Interviewer: The target is a bacterial PIN domain-containing protein: MRVLLDTHILLWTLSDDPKLSGKARKLIESATEIYISTASFWEMAIKVGLGKLNVDLEGIRDSCLESGFIELPVTFEHAIAVKDLEHHHRDPFDRLIVATTMTEPMKLLTADPMVAKYTSLAILV

The starting nanobody, numbered sequentially along its chain, is: QLQLVESGGGLVQAGGSMRLSCAASRNFRGYSMGWHRQAPGKQRELVAKISAFDASYADSVKGRFTISRDNTKNTVYLQMNSLKVEDTAVYYCAAKLVLRGWGYWGQGTQVTVSS

Backbone model:
């Protein structure tokens, strides 16, 4: 199973956060491939610059690479597909990640029920 | 392969201080780095850990030990203050990736705290 992690799931996975559910842990451990969108790094970089997130982003990138997580660059097709999404919420990073999920397609792990409303490819964990 | 080499151990009086170093053979920035220790007749225990997110410590060493890293020198440190006889152990540097156990180990360095 090919799986895309949203930004919160990624951070909780890498930090071994108790907020990461047992369901999420099992799915991540059993996945054939784990993908990380470059949009998640853009979102994190904004938060670090605002003082809302205190992490070593280069360390996070290196942890992804050494762990065999696969970088998924944002494509024209991912970006364009955002125009077709319903408007359940306004977070531009979440909407891009959902559009990516539907375009590839692959499963998306999320803890956000609003994100899970967009597609049956989203797995609420 | 990531290789780890400890240094800085030795004999120290109780109440004293000592700094351990662990040199990595290549970039370790994506790893969690940890110091473990094994006292005679006891099981190995995690003493301190540092990652891209934070550092954490065993209760027995909180406030006395500080883990730090210098990514430009590929080196992780353990500053040990207010040393006690019960801190006597072989100290091991270790590294791990997410969702994995500690897979990379140094040879260990002896720390002996005398009363």
């Amino acid at each position: 199973m090919r799986v895309l992690l949203d930004t919160h799931i990624l951070l909780w996975t890498l930090s071994d956060d108790p907020k990461l559910s047992g369901k999420a842990r099992k799915l991540i451990e059993s996945a054939t491939e784990i993908y990380i969108s470059t949009a998640s790094f853009w979102e994190m970089a904004i938060k670090v610059g605002l003082g809302k997130l205190n992490v070593d982003l280069e360390g996070i990138r290196d942890s992804c690479l050494e762990s065999g997580f696969i970088e998924l660059p944002v494509t024209f097709e991912h970006a364009i597909a955002v125009k077709d999404l319903e408007h359940h919420h306004r977070d531009p990073f979440d909407r891009l990640i959902v559009a990516t999920t539907m375009t590839e397609p692959m499963k998306l792990l999320t803890a956000d029920p609003m994100v899970a409303k967009y597609t049956s490819l989203a797995i609420l964990v | 392969q990531l290789q780890l080499v400890e240094s800085g151990g030795g004999l120290v009086q109780a109440g004293g201080s000592m700094r351990l170093s662990c040199a990595a053979s290549r970039n370790f920035r994506g790893y969690s780095m940890g110091w473990h220790r094994q006292a005679p007749g006891k099981q190995r225990e995690l003493v301190a850990k540092i990652s891209a997110f934070d550092a954490s410590y065993a209760d027995s060493v909180k406030g006395r030990f500080t883990i730090s890293r210098d990514n430009t020198k590929n080196t992780v440190y353990l500053q040990m203050n207010s040393l006690k006889v019960e801190d006597t152990a072989v100290y091991y540097c270790a590294a791990k990736l997410v969702l994995r156990g500690w897979g990379y180990w140094g040879q260990g360095t002896q720390v002996t705290v005398s009363s």

Designer: All structures and binding changes here are computed predictions, not laboratory measurements.

Interviewer: Does the D54L/A55P/L97E/G101S variant enhance the nanobody's binding?

Designer: No, it sharply reduces predicted binding, so the starting design stays. Of these four binder positions, only L97 in CDR3 has a steady contact beforehand, resting against target E66. A glutamate there could repel E66, but the variant has no reliable pose, and any of the four substitutions may contribute.

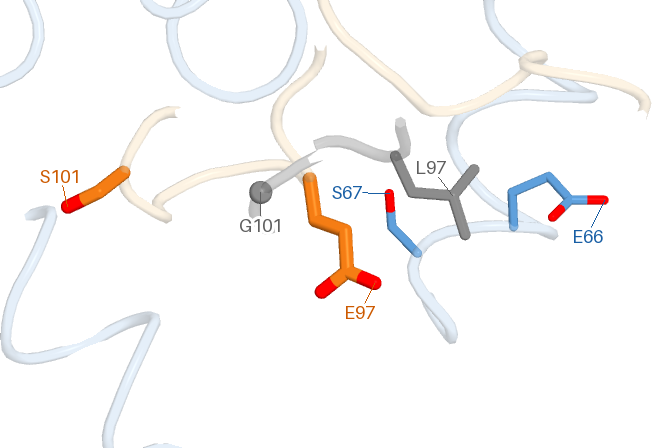
Binder L97E and G101S near target E66 and S67, with old side chains gray, new ones orange and target residues blue. Dashes in these pictures mark polar contacts in a single prediction; the discussion ignores those that don't recur across predictions.

Interviewer: Gain, loss or no change from R26H/R29F?

Designer: A large predicted loss. Both CDR1 arginines start in salt bridges, R26 with target E66 and R29 with target D56 and E58. The variant cannot be placed with confidence, plausibly because it removes two positive charges facing an acidic surface.

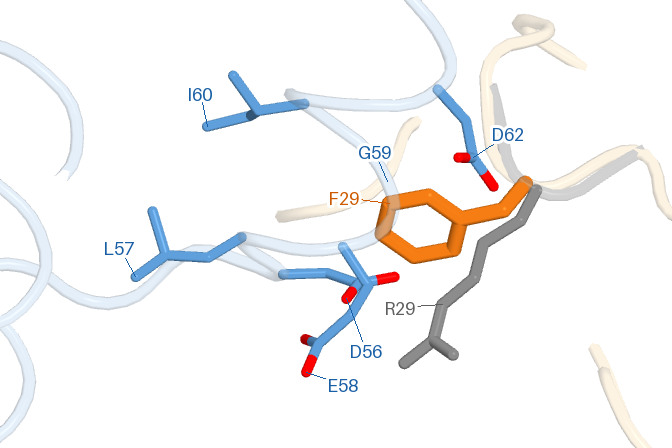
Binder R29F, overlaid on the earlier pose, with target D56, E58 and G59.

Interviewer: After R26K/N27D/Y31D/F53M, does binding go down?

Designer: Yes, predicted binding falls steeply, leaving no dependable pose. Lysine keeps the charge at 26, but binder N27 and Y31 originally hydrogen-bond to target D62 and E66, so aspartates would set acid against acid. CDR2 also loses the F53 ring, which lies against target L11, L14, S15, V55 and I60.

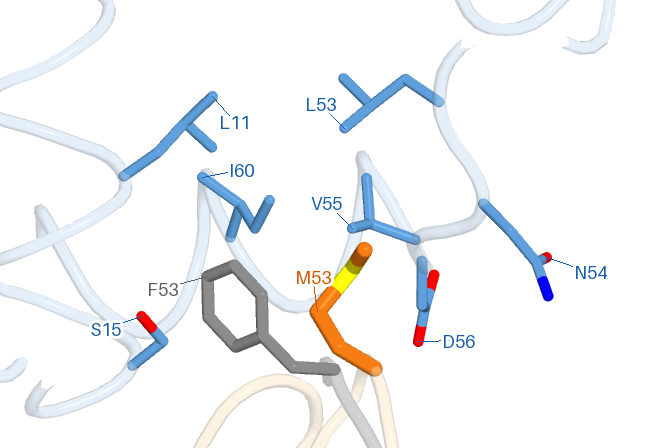
Binder F53M, overlaid on the earlier pose, with target L11, S15, V55 and I60.

Interviewer: What's the binding outcome of N27S?

Designer: A predicted reduction. The CDR1 asparagine hydrogen-bonds to target D62, whereas serine only grazes it. Serine is probably too short to keep that bond.

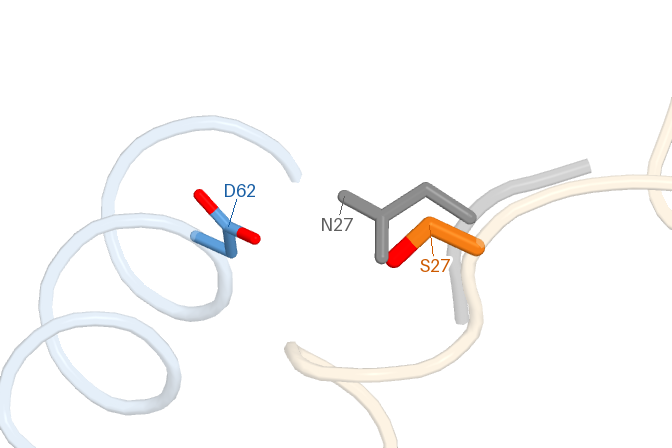
Binder N27S with target D62.

Interviewer: Does Y31K/F53H enhance binding?

Designer: No, modelled binding is far weaker, with no trustworthy pose. Binder Y31 normally both leans on target E66 and hydrogen-bonds to it, and lysine may not reproduce that fit despite its favorable charge. Histidine also brings polarity to the largely hydrophobic patch under binder F53. Either could be responsible.

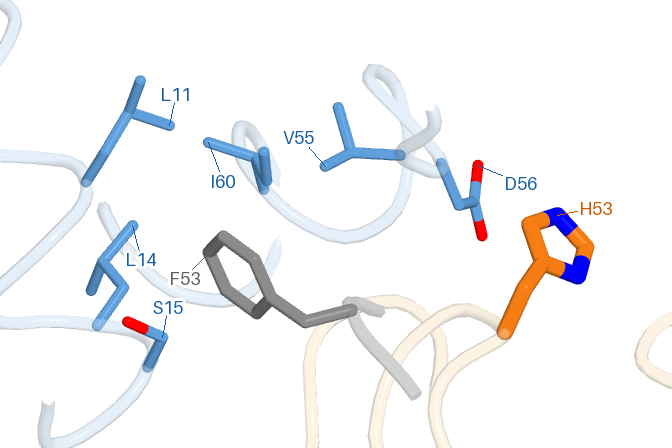
Binder F53H, overlaid on the earlier pose, with target L11, L14, V55 and I60.

Interviewer: Gain, loss or no change from R26E/N27T/F53M/L99V?

Designer: A heavy predicted loss. R26E reverses the charge facing target E66, and N27T alters the partner of target D62. The other two reshape hydrophobic contacts, including those of binder L99 with target T13 and I28. Charge reversal is a reasonable suspect, but the pose is uncertain and nothing isolates it.

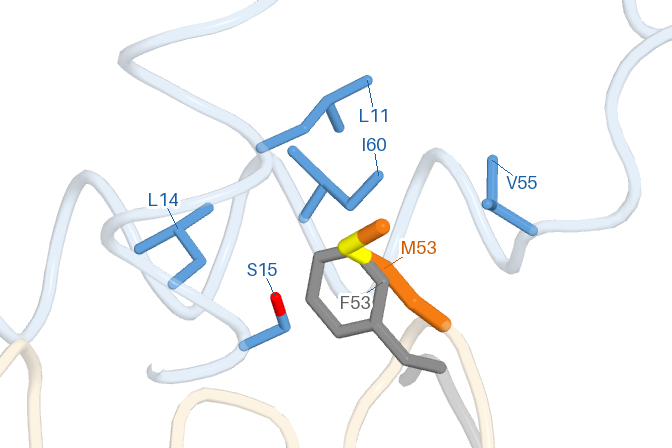
Binder F53M with target L11, L14, S15, V55 and I60.

Interviewer: Does binding drop after L97T alone?

Designer: Yes, it is predicted to drop a long way. Leucine rests against target E66, while threonine hardly reaches it. Glutamate has a nonpolar stretch beneath its charged tip, and the longer, greasier leucine probably covers it better.

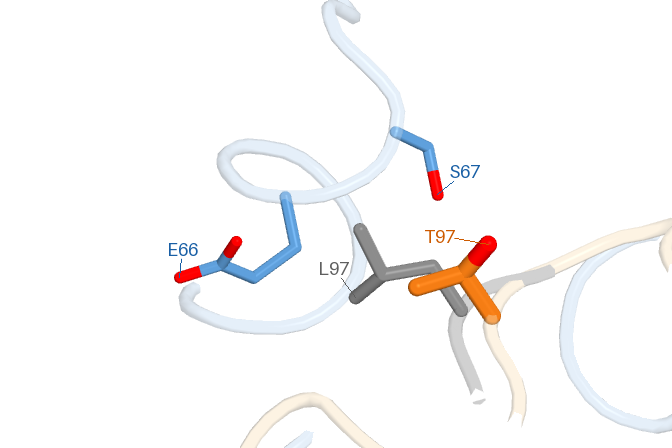
Binder L97T with target E66 and S67.

Interviewer: What does S51D do to binding?

Designer: It brings a predicted improvement and becomes the best design so far. The contacts don't explain why: neither serine nor aspartate at this CDR2 position steadily touches the target, and binder Y31 loses its hydrogen bond to target E66.

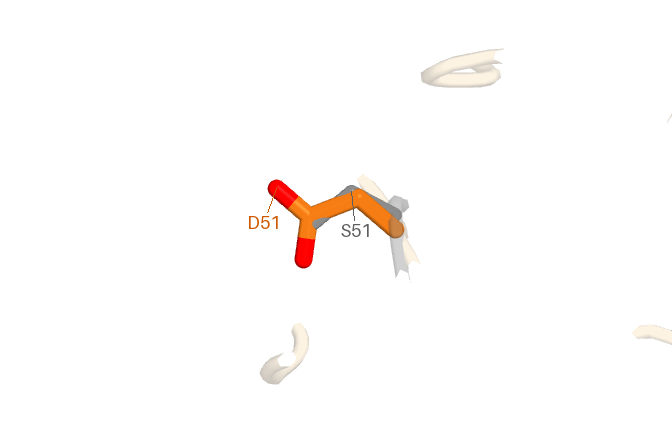
Binder S51D, with no target residue close enough to draw.

Interviewer: With S51D in place, does F53V/V98G enhance binding?

Designer: Yes, it enhances predicted binding, and both substitutions carry forward. Valine at 53 keeps target L11, S15 and I60 but gives up L14 and V55. In CDR3, V98 sits against target T13 and L14, whereas glycine only brushes them and D16.

Elsewhere, binder K49 gains a hydrogen bond to the backbone of target S15, binder D51 meets that same serine, and binder A52 reaches target I60, although binder N27 loses its bond to target D62. The smaller side chains may let CDR2 settle closer, but neither can be credited alone.

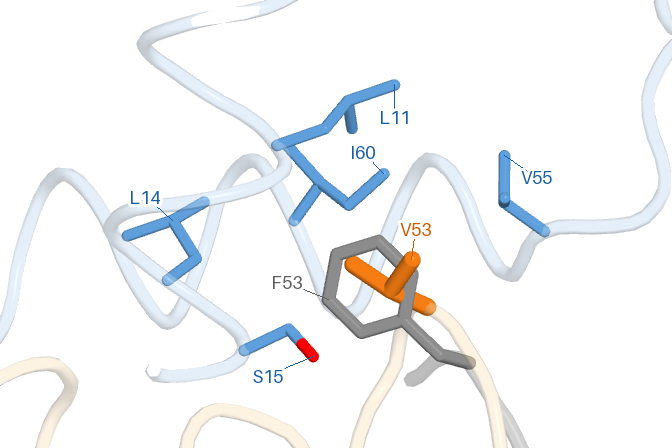
Binder F53V with target L11, L14, S15, V55 and I60.

Interviewer: Gain, loss or no change from K49M/D51Q?

Designer: A large computed loss, with no reliable placement. Both CDR2 residues contact target S15 in the best design so far. Methionine cannot donate lysine's hydrogen bond, and glutamine is longer than aspartate and uncharged, so together they probably disrupt that attachment.

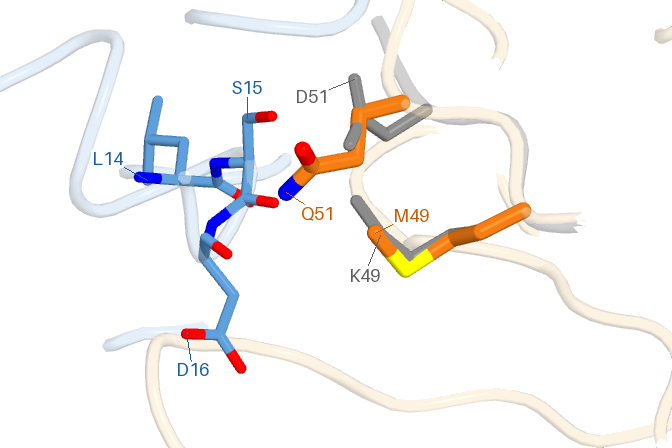
Binder K49M and D51Q, overlaid on the earlier pose, with target L14, S15 and D16.

Interviewer: After V53F/L97E, does binding go down?

Designer: Yes, predicted binding plunges and the pose becomes uncertain. Glutamate again replaces the leucine against target E66, inviting repulsion. Phenylalanine is accommodated at 53 in earlier designs, though it might now crowd the rearranged contacts around target S15 and I60.

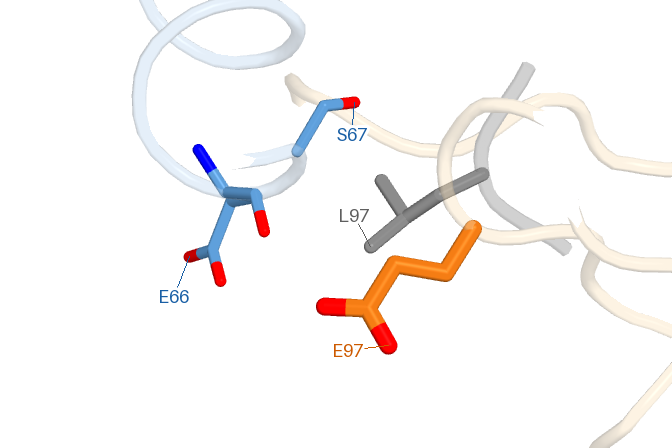
Binder L97E, overlaid on the earlier pose, with target E66 and S67.

Interviewer: What's the binding outcome of N27W/R29S/V53I/K96E?

Designer: A large predicted reduction, without a dependable pose. R29S removes the salt bridges to target D56 and E58, while K96E reverses a CDR3 charge that pairs with target D16. Lost charge pairing is a likely cause, though the added bulk near target D62 and I60 could also matter.

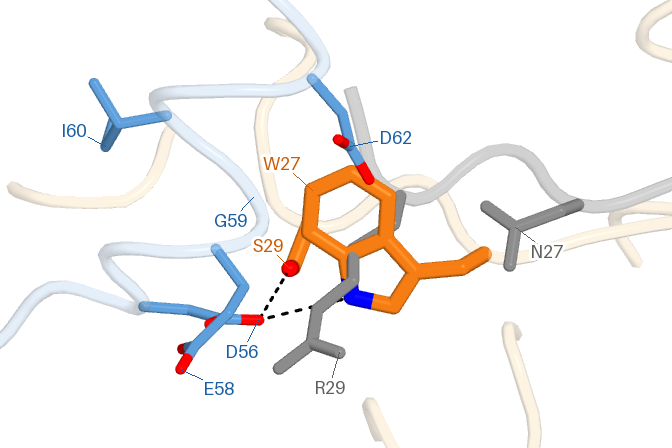
Binder R29S and N27W with target D56, E58 and D62.

Interviewer: Does A55T/S56N/L99I/R100K enhance binding?

Designer: Yes, computed binding improves, making this the best design so far. Like leucine, isoleucine at 99 contacts target T13, D16, R25 and I28, but it trades L20 for E29 and adds a backbone-to-backbone hydrogen bond with T13. Binder R100 only skims target E66 and S67, and lysine makes no lasting contact. Nor do CDR2 positions 55 and 56, before or after. The visible gain is at 99, but this round cannot separate the four.

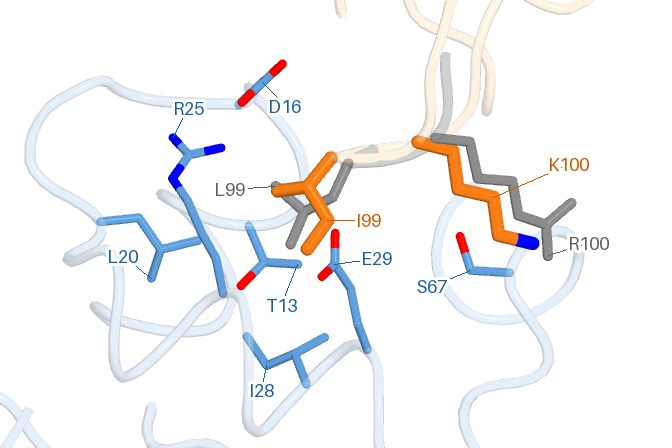
Binder L99I and R100K with target T13, D16, L20, R25, I28, E29 and S67.

Interviewer: Gain, loss or no change from K49D/A52L/D54Q/I99Y?

Designer: A large predicted loss. K49D drops the hydrogen bond to target S15. A52L keeps target G59 and I60 but loses the backbone bond to D56, and binder V53 slips off I60. Tyrosine at 99 holds target T13, I28 and E29 but not D16 or R25. D54Q removes a like charge near target D17, and binder N27 regains its bond to target D62, apparently too little compensation.

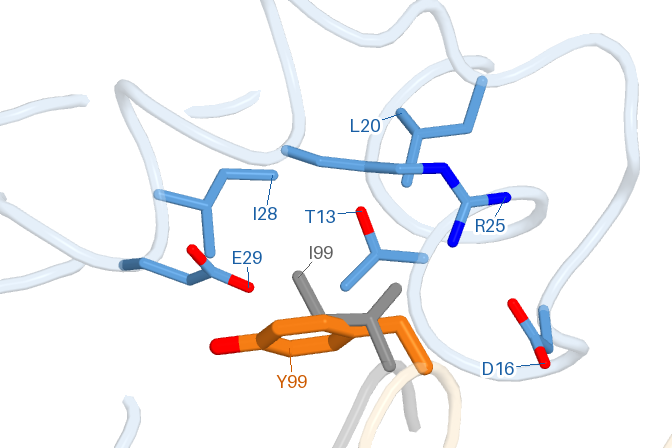
Binder I99Y with target T13, D16, R25, I28 and E29.

Interviewer: Does binding fall after S32F?

Designer: Yes, it is expected to fall sharply. This CDR1 serine only just reaches target L14. There may be no room for a phenyl ring, though without a reliable pose a clash remains an inference.

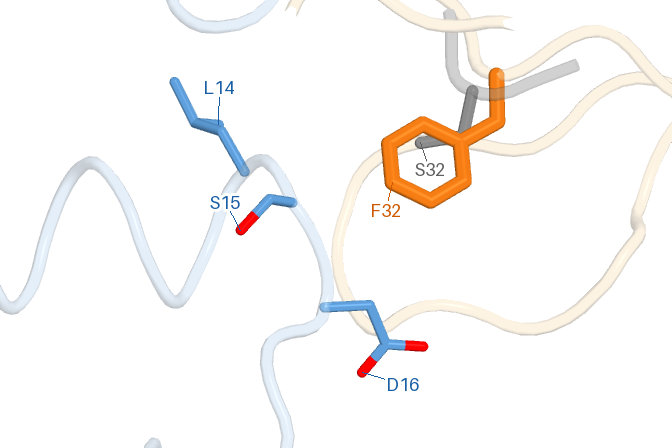
Binder S32F with target L14, S15 and D16.

Interviewer: What happens to binding with R29E/L97V/G98L/I99L?

Designer: A large predicted reduction, with no settled pose. R29E puts a negative charge where arginine pairs with target D56 and E58. In CDR3, valine shortens the side chain against target E66, G98L adds bulk beside target T13 and L14, and 99 reverts to leucine. Repulsion and crowding are both plausible.

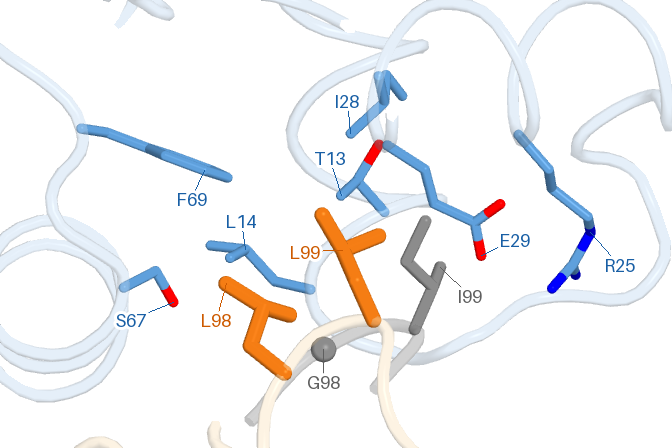
Binder I99L and G98L, overlaid on the earlier pose, with target T13, L14, R25 and I28.

Interviewer: Does Y31H/L97R enhance binding?

Designer: No, it reduces predicted binding. Histidine still leans on target E66 as tyrosine does, but arginine loses leucine's contact there despite its complementary charge. Binder I99 loses its backbone bond to target T13 and its contacts with D16 and R25, while picking up target F69. Binder framework residue R69 gains a salt bridge to target D56. Together these changes suggest a shifted fit.

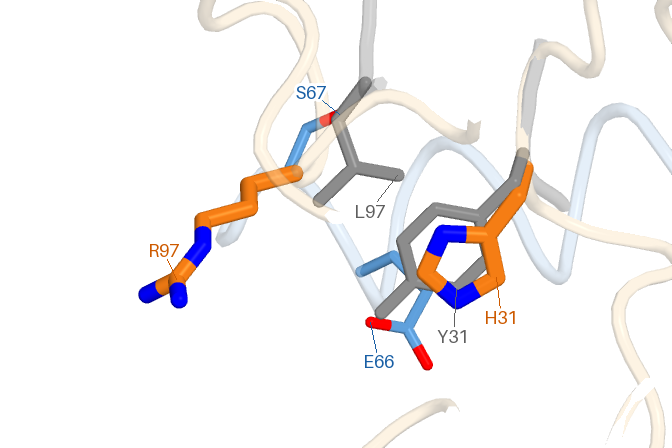
Binder Y31H and L97R with target E66 and S67.

Interviewer: Which design is best overall?

Designer: The one carrying S51D/F53V/A55T/S56N/V98G/L99I/R100K, which has a confidently modelled interface and far better predicted binding than the start: QLQLVESGGGLVQAGGSMRLSCAASRNFRGYSMGWHRQAPGKQRELVAKIDAVDTNYADSVKGRFTISRDNTKNTVYLQMNSLKVEDTAVYYCAAKLGIKGWGYWGQGTQVTVSS

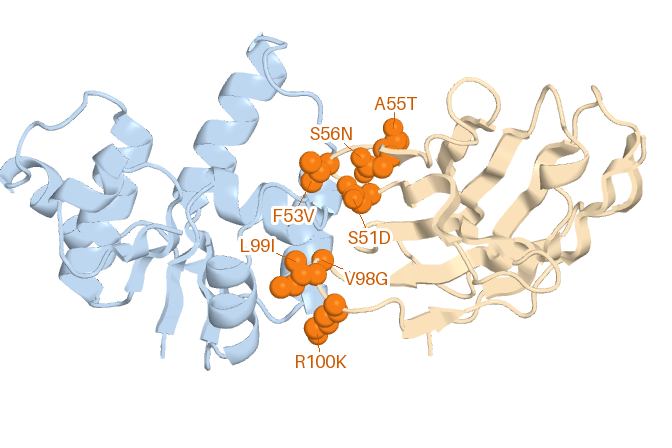
The final complex, with the target pale blue, the binder pale orange and side chains that differ from the start as orange spheres.

Interviewer: What does this target want from a binder?

Designer: The predictions favor well-placed positive side chains: binder R29 against target D56 and E58, binder K96 against target D16, and binder K49 at the backbone of target S15, which binder D51 also touches. Against target E66, however, they favor packing by binder Y31 and L97. Every variant replacing that leucine fares worse, including threonine alone.

They also favor compact residues, with binder A52 and V53 against target I60, glycine at 98, and a branched hydrophobic I99 spanning target T13 and I28. Backbone hydrogen bonds tie binder G30, A52 and I99 to target S63, D56 and T13, respectively.

They disfavor a bulky ring at binder position 32, removal of those positive charges, and new acids facing the target's acidic stretch from D56 to E66. The lessons on charge come from combined substitutions, so they are firmer as a pattern than at any single position.